Engineer: The site on this YlxQ family RNA-binding protein from Bacillales mixes greasy helical side chains with charged and polar ones. How does a nanobody cover the first kind while satisfying the second?

Target: MKVGREKWISLLGLAARARELVSGEELVINDIRRKNVYLVLISADASAATAKKIQDKCQHYDIPYKVGADRFVLGSAIGKAERVVIGVKSKGFAGKISDLMDQ

Starting nanobody: QVQLVESGGGLVRPGGSLRLSCAASGSISGLFLMGWYRQAPGKQRELVARIFDKGTTEYADSVKGRFTISRDNAKNAVYLQMNSLKPEDTAVYYCNALLLTETGEEYWGQGTQVTVSS

Computed backbone of the complex, before any changes:
């Protein structure tokens, strides 16, 4: 098992329990515009249209994004059936999640 | 497998200060953050302050400028310096720790009472 892969998913679940996440395309876009998120996660199976829309918003507002897992893994980690887009509202969680994903 | 031991609560007058301590012991490998939450009667537990393994701090808006969180890595302890206390700060304060293991683990202390009263 590669170090870091499952840890960032576990950490995502901890961030959800800490109420430091926002999820769903519309709500995440609203928080991107307000600069109320420090990292945006996009499932690897997002449609090309959704991925481009979110990535363009992140770039416009200077918010980093990462692509990983699929919608069912992301959803399950945060207590939902599926999620394509998740925003991280805590700088400390965001930094660690990003670092673990880069491993 | 992790024990969190809080201390430092008590009764103070408005404008006073208290310092809370919390030490973590046991199987603490992977300790990612420690912090303080508080719960007043009839309210949900809310974040007060937290400090991450790399030293980043986060505070609730209601305590910014009055409370300071710090850590002692050698003792695996965190401290909450509470200045300019207000009656609204009255609550049970709980130490919280998150360990970044493969499953992710969360631990809570039993809480310490802080009462700010004239």
């Amino acid at each position: 098992m590669k170090v870091g892969r499952e840890k960032w998913i576990s950490l995502l679940g901890l961030a959800a329990r800490a109420r430091e996440l926002v999820s769903g395309e519309e709500l995440v876009i609203n928080d991107i515009r307000r600069k109320n998120v420090y990292l945006v996660l996009i499932s690897a199976d997002a449609s090309a249209a959704t991925a481009k829309k979110i990535q363009d918003k992140c770039q416009h507002y200077d918010i980093p994004y990462k692509v990983g897992a699929d919608r069912f893994v992301l959803g399950s980690a945060i207590g939902k059936a599926e999620r394509v887009v998740i925003g991280v509202k805590s700088k400390g969680f965001a930094g660690k999640i990003s670092d673990l994903m880069d491993q | 497998q992790v024990q969190l031991v809080e201390s430092g609560g008590g009764l103070v007058r408005p404008g006073g200060s208290l310092r809370l301590s919390c030490a973590a012991s046991g199987s603490i490998s992977g300790l990612f953050l420690m912090g303080w939450y508080r719960q007043a009667p009839g309210k949900q537990r809310e974040l007060v302050a937290r400090i991450f393994d790399k030293g980043t701090t986060e505070y609730a808006d209601s305590v910014k400028g009055r409370f300071t969180i710090s850590r002692d890595n050698a003792k695996n302890a965190v401290y909450l310096q509470m200045n300019s206390l207000k009656p609204e700060d009255t609550a049970v304060y709980y130490c919280n720790a998150l360990l970044l293991t493969e499953t992710g683990e969360e631990y809570w202390g039993q809480g310490t009472q802080v009462t700010v009263s004239s």

Analyst: Every structure and outcome here is a computed prediction, plausible but never measured. Numbering runs sequentially along each chain, with no antibody scheme. Initially, binder F32, L33, F52, L98 and L100 cover a patch around target L11, L14 and F93. Binder R50, D53 and K54 form salt bridges with target E20, K96 and D99, while binder E58 hydrogen-bonds to target S90 and the K91 and G92 backbone.

Engineer: What do binder substitutions L33F in CDR1 and F52M in CDR2 do?

Analyst: Predicted affinity is lower. Both original residues lie against target F93, with F52 also covering G92. The variant cannot be placed reliably, so neither substitution can be singled out.

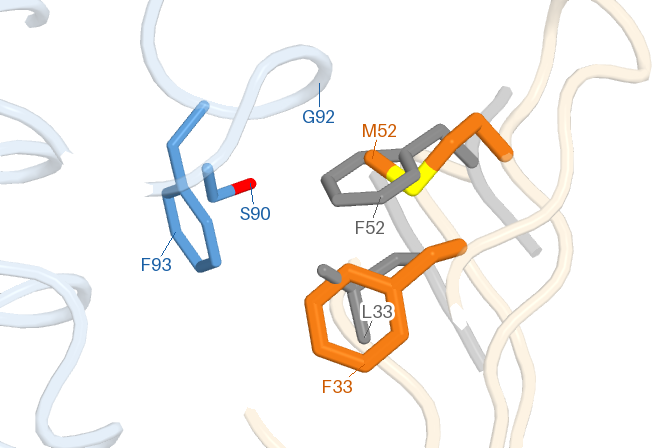
L33F and F52M near target S90, G92 and F93, with old side chains gray, new ones orange and target residues blue. Throughout, dashed lines are the polar contacts of just the one model drawn; the text goes by what most predictions agree on, which may be fewer bonds.

Engineer: And L98D with E106T, in CDR3?

Analyst: Predicted affinity falls sharply, leaving no dependable pose. Binder L98 rests on target L14 and F93, whereas E106 only grazes target R17. Burying a carboxylate against hydrocarbon is the likelier cost.

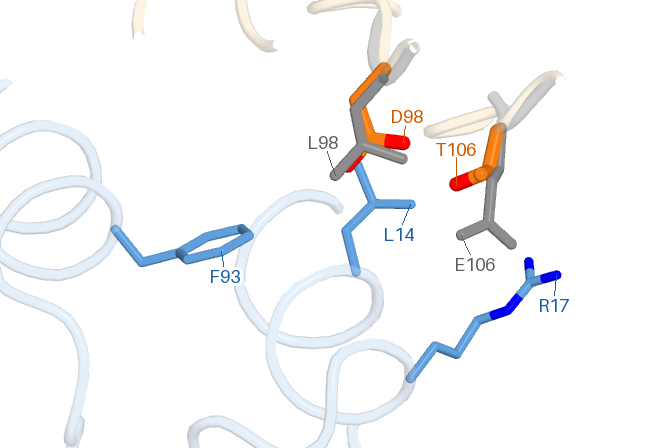
L98D and E106T overlaid on the parent's pose, near target L14, R17 and F93.

Engineer: What about L33Y with L99A?

Analyst: Predicted affinity is about the same, and the parent stays. Tyrosine keeps the contact with target F93, so a ring apparently fits at 33. Alanine gives up a faint touch on target L14. Elsewhere, new packing on target S90 and K91 accompanies lost bonds to K96 and S10.

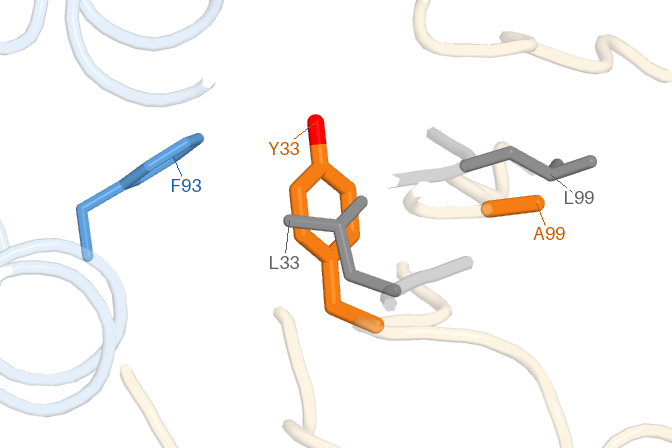
L33Y and L99A with target F93.

Engineer: How do R50I and D53G fare in CDR2?

Analyst: Much lower predicted affinity results. Neither replacement can supply the parent's salt bridges to target E20 and K96, which may explain why no convincing pose emerges.

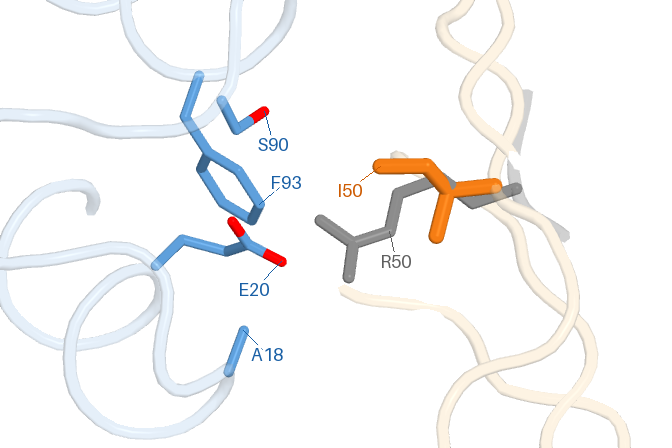
R50I overlaid on the parent's pose, near target A18, E20, S90 and F93.

Engineer: Suppose R50F accompanies F52M.

Analyst: Predicted affinity drops steeply, and the placement is uncertain. Phenylalanine offers target E20 no countercharge, and flexible methionine replaces the flat ring over target G92 and F93. Either could matter.

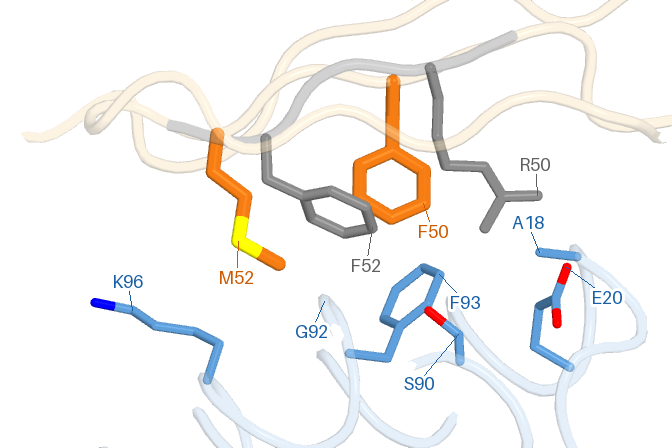
R50F and F52M near target E20, G92 and F93.

Engineer: R50W with T101S?

Analyst: This variant has far lower predicted affinity and no trustworthy pose. Binder T101 merely skims target K7 and S10, so suspicion falls on losing arginine's pairing with target E20.

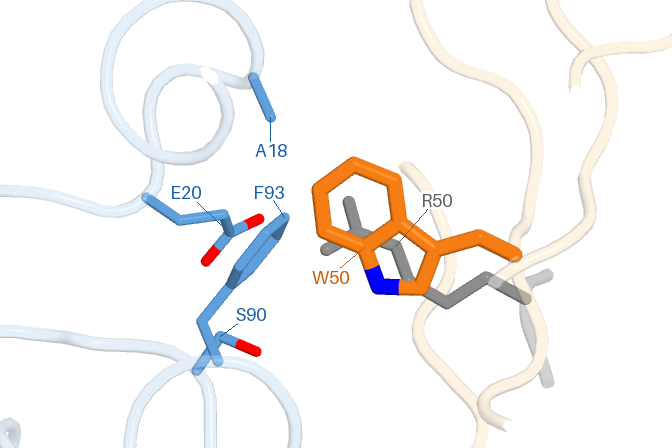
R50W near target A18, E20, S90 and F93.

Engineer: What happens with E58A in CDR2 and T103K in CDR3?

Analyst: Predicted affinity is much lower, with the pose unresolved. Alanine cannot reproduce glutamate's hydrogen bonds to the target's S90 to G92 stretch. That seems costlier than altering T103, which just brushes target S10, although the added positive charge could contribute.

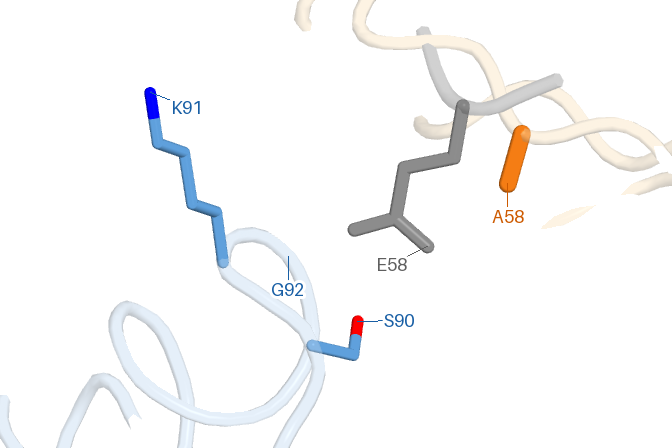
E58A beside target S90, K91 and G92.

Engineer: And L99N with G104D?

Analyst: The model predicts much lower affinity and settles on no pose. Binder L99 and G104 only graze target L14, with G104 also near S10, so their contacts explain little. The substitutions might disturb CDR3's shape.

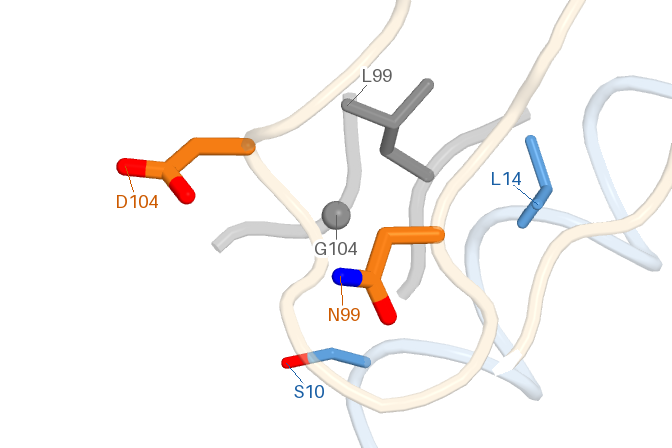
L99N and G104D near target S10 and L14.

Engineer: How about L100I with E102D?

Analyst: Predicted affinity is higher, and this variant becomes the parent. Binder I100 keeps leucine's contacts with target L11 and K96 and adds K7, while D102 preserves the backbone hydrogen bond to target S10. The branched isoleucine may fit this helical surface better, though the substitutions are not separated.

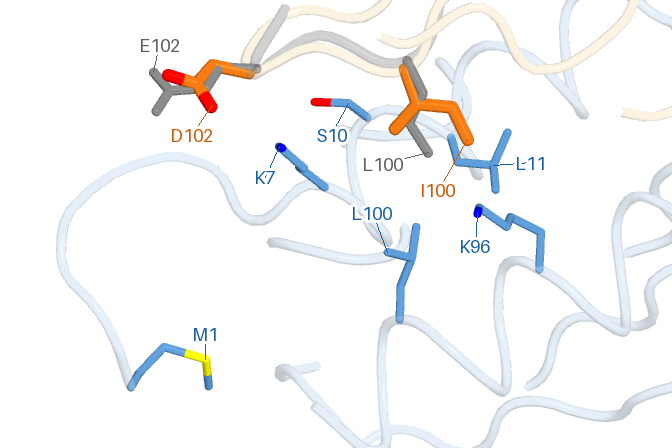
L100I and E102D among target K7, S10, L11, K96 and L100.

Engineer: What follows from F52S with T103L?

Analyst: A large fall in predicted affinity. Serine loses the ring's hold on target G92 and F93, probably leaving them exposed, while L103 still only skims target S10. Contacts with target R19 and L14 also go, despite new ones at S90 and K91.

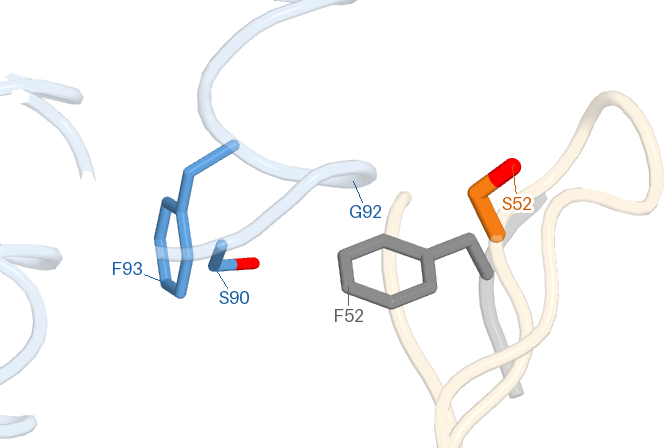
F52S near target S90, G92 and F93.

Engineer: And K54D in CDR2 with T103E?

Analyst: Predicted affinity rises, so both substitutions join the parent. The contacts don't explain it: position 54 loses its salt bridge to target D99, E103 hardly reaches target S10, and binder E58 now sits near the like-charged target E20. A more negative binder may suit the site's lysines and arginines, but that is conjecture.

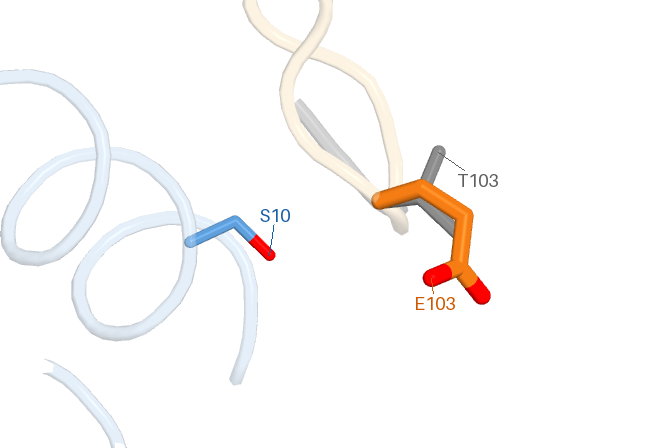
T103E beside target S10.

Engineer: L98I with L99F?

Analyst: Predicted affinity is essentially unchanged, so the parent is kept. Isoleucine covers target L14 and F93 as leucine does, and F99 makes no lasting target contact. Position 98 appears to accept either aliphatic shape.

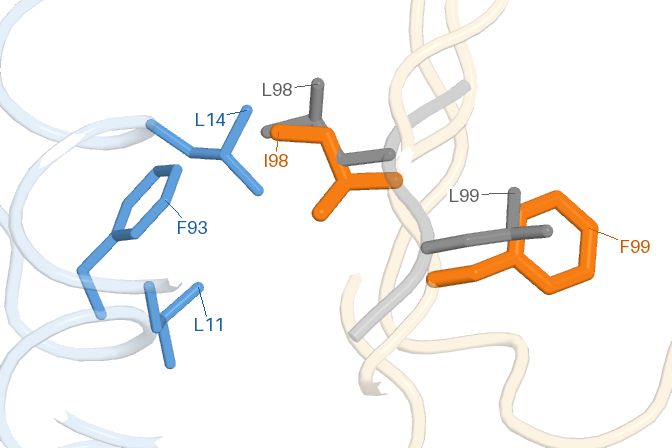
L98I and L99F near target L11, L14 and F93.

Engineer: What does F52Y do alongside G104E?

Analyst: Predicted affinity ends up far lower. Tyrosine hydrogen-bonds to target S90 and stays on G92 but leaves F93. Binder E104 gains a salt bridge to target R17 and lies against S10, G13 and L14. Perhaps losing the aromatic contact, or glycine's flexibility, outweighs those gains.

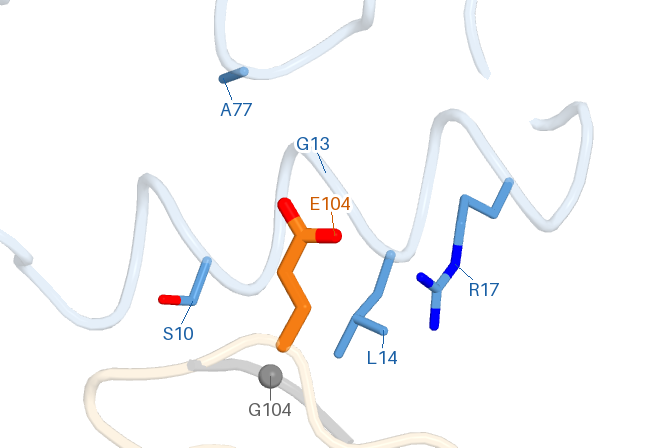
G104E among target S10, G13, L14 and R17.

Engineer: And G104L with E105D?

Analyst: Here predicted affinity is lower. Binder L104 settles against target S10, L11 and L14, and D105 loses a light touch on L14. Meanwhile binder L98 leaves target F93, and binder I100 leaves target K7 and L100. A side chain at 104 may displace its neighbors.

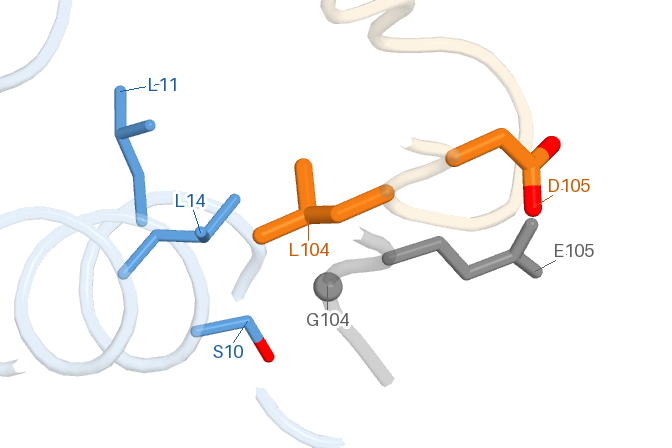
G104L and E105D near target S10, L11 and L14.

Engineer: What if I100L and D102E restore the starting residues there?

Analyst: Predicted affinity goes down. The parent's I100 reaches target K7, L11, K96 and L100, while leucine holds only L11. The backbone bond from 102 to target S10 survives, again suggesting that packing at binder position 100 matters more.

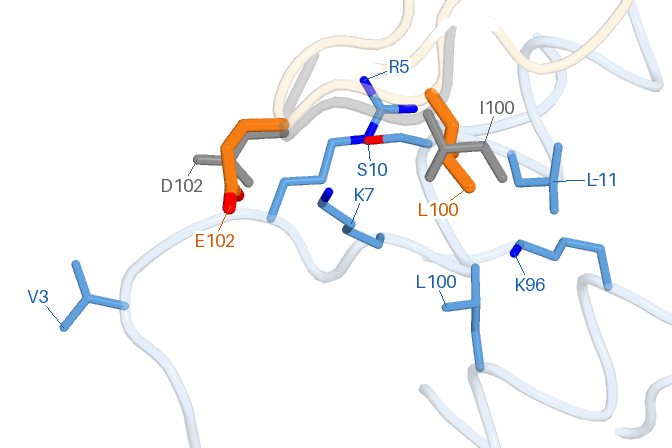
I100L and D102E among target K7, S10, L11, K96 and L100.

Engineer: R50Y with F52Y?

Analyst: Predicted affinity is far below the parent's. Binder Y50 meets target F93 instead of pairing with E20, and Y52 again trades target F93 for a hydrogen bond to S90. One ring apparently cannot simply take over from another.

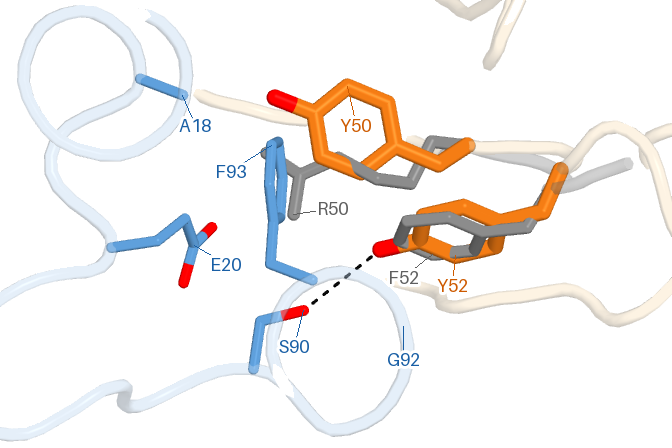
R50Y and F52Y near target E20, S90, G92 and F93.

Engineer: How does R50W fare with E58D?

Analyst: Predicted affinity is much lower, and the pose shifts. Tryptophan exchanges target E20 for F93. The shorter aspartate keeps target S90 but misses the K91 and G92 backbone. Despite new contacts with target A18 and K96, binder F32 and L98 lose F93 and I100 loses L11, suggesting disrupted core packing.

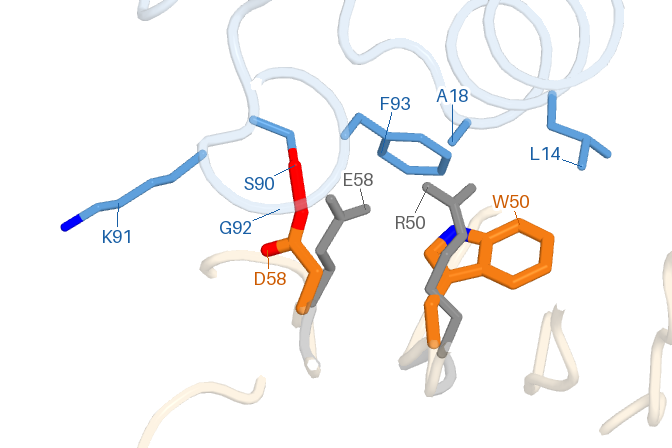
R50W and E58D near target S90, K91, G92 and F93, with the parent overlaid on the new pose.

Engineer: And R50H with L98N?

Analyst: Predicted affinity declines steeply. Histidine also lands on target F93 without bridging to E20, and polar N98 only brushes target L14 and R17. Binder F32 and I100 lose contacts too, while F52 and D54 pick up target K96. Both charge pairing and hydrophobic cover probably suffer.

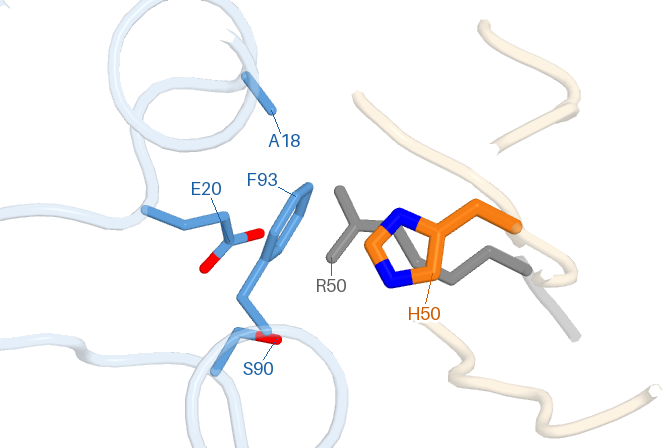
R50H near target A18, E20, S90 and F93.

Engineer: What about L33K with I100D?

Analyst: Far lower affinity is predicted, without a credible pose. Charges replace the hydrocarbon that covers target F93 and L11, and shedding their water would likely be expensive.

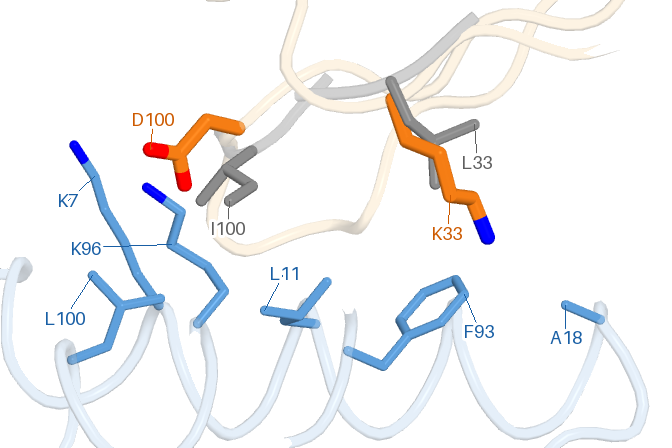
L33K and I100D overlaid on the parent's pose, near target K7, L11, F93 and K96.

Engineer: Which design comes out best overall?

Analyst: The one carrying K54D, L100I, E102D and T103E. Its predicted affinity is much higher than the starting nanobody's, with moderate confidence in the modelled interface.

Final nanobody: QVQLVESGGGLVRPGGSLRLSCAASGSISGLFLMGWYRQAPGKQRELVARIFDDGTTEYADSVKGRFTISRDNAKNAVYLQMNSLKPEDTAVYYCNALLITDEGEEYWGQGTQVTVSS

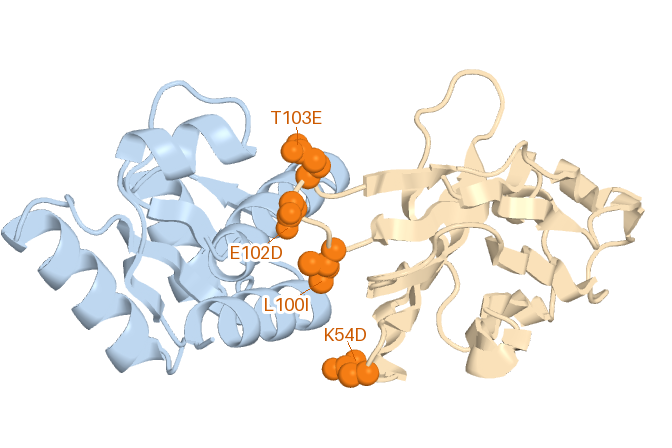
The whole final complex, with the target pale blue, the binder pale orange and side chains differing from the start as orange spheres.

Engineer: So what does this target want from a binder?

Analyst: The predictions favor hydrophobic cover over target L11, L14 and F93: binder F32 and F52, leucine or tyrosine at 33, leucine or isoleucine at 98, and isoleucine at 100. Around that, they favor binder R50 facing target E20, D53 facing target K96, and a full-length E58 reaching the target's S90 to G92 stretch. Acidic residues at binder 54, 102 and 103 are compatible.

They disfavor charged or small polar residues on the hydrophobic patch, and every variant replacing binder R50, F52, E58 or G104 has lower predicted affinity. Because substitutions come in pairs, these individual preferences remain inferences. Avoid trading the existing packing and the R50 salt bridge for new contacts at the rim.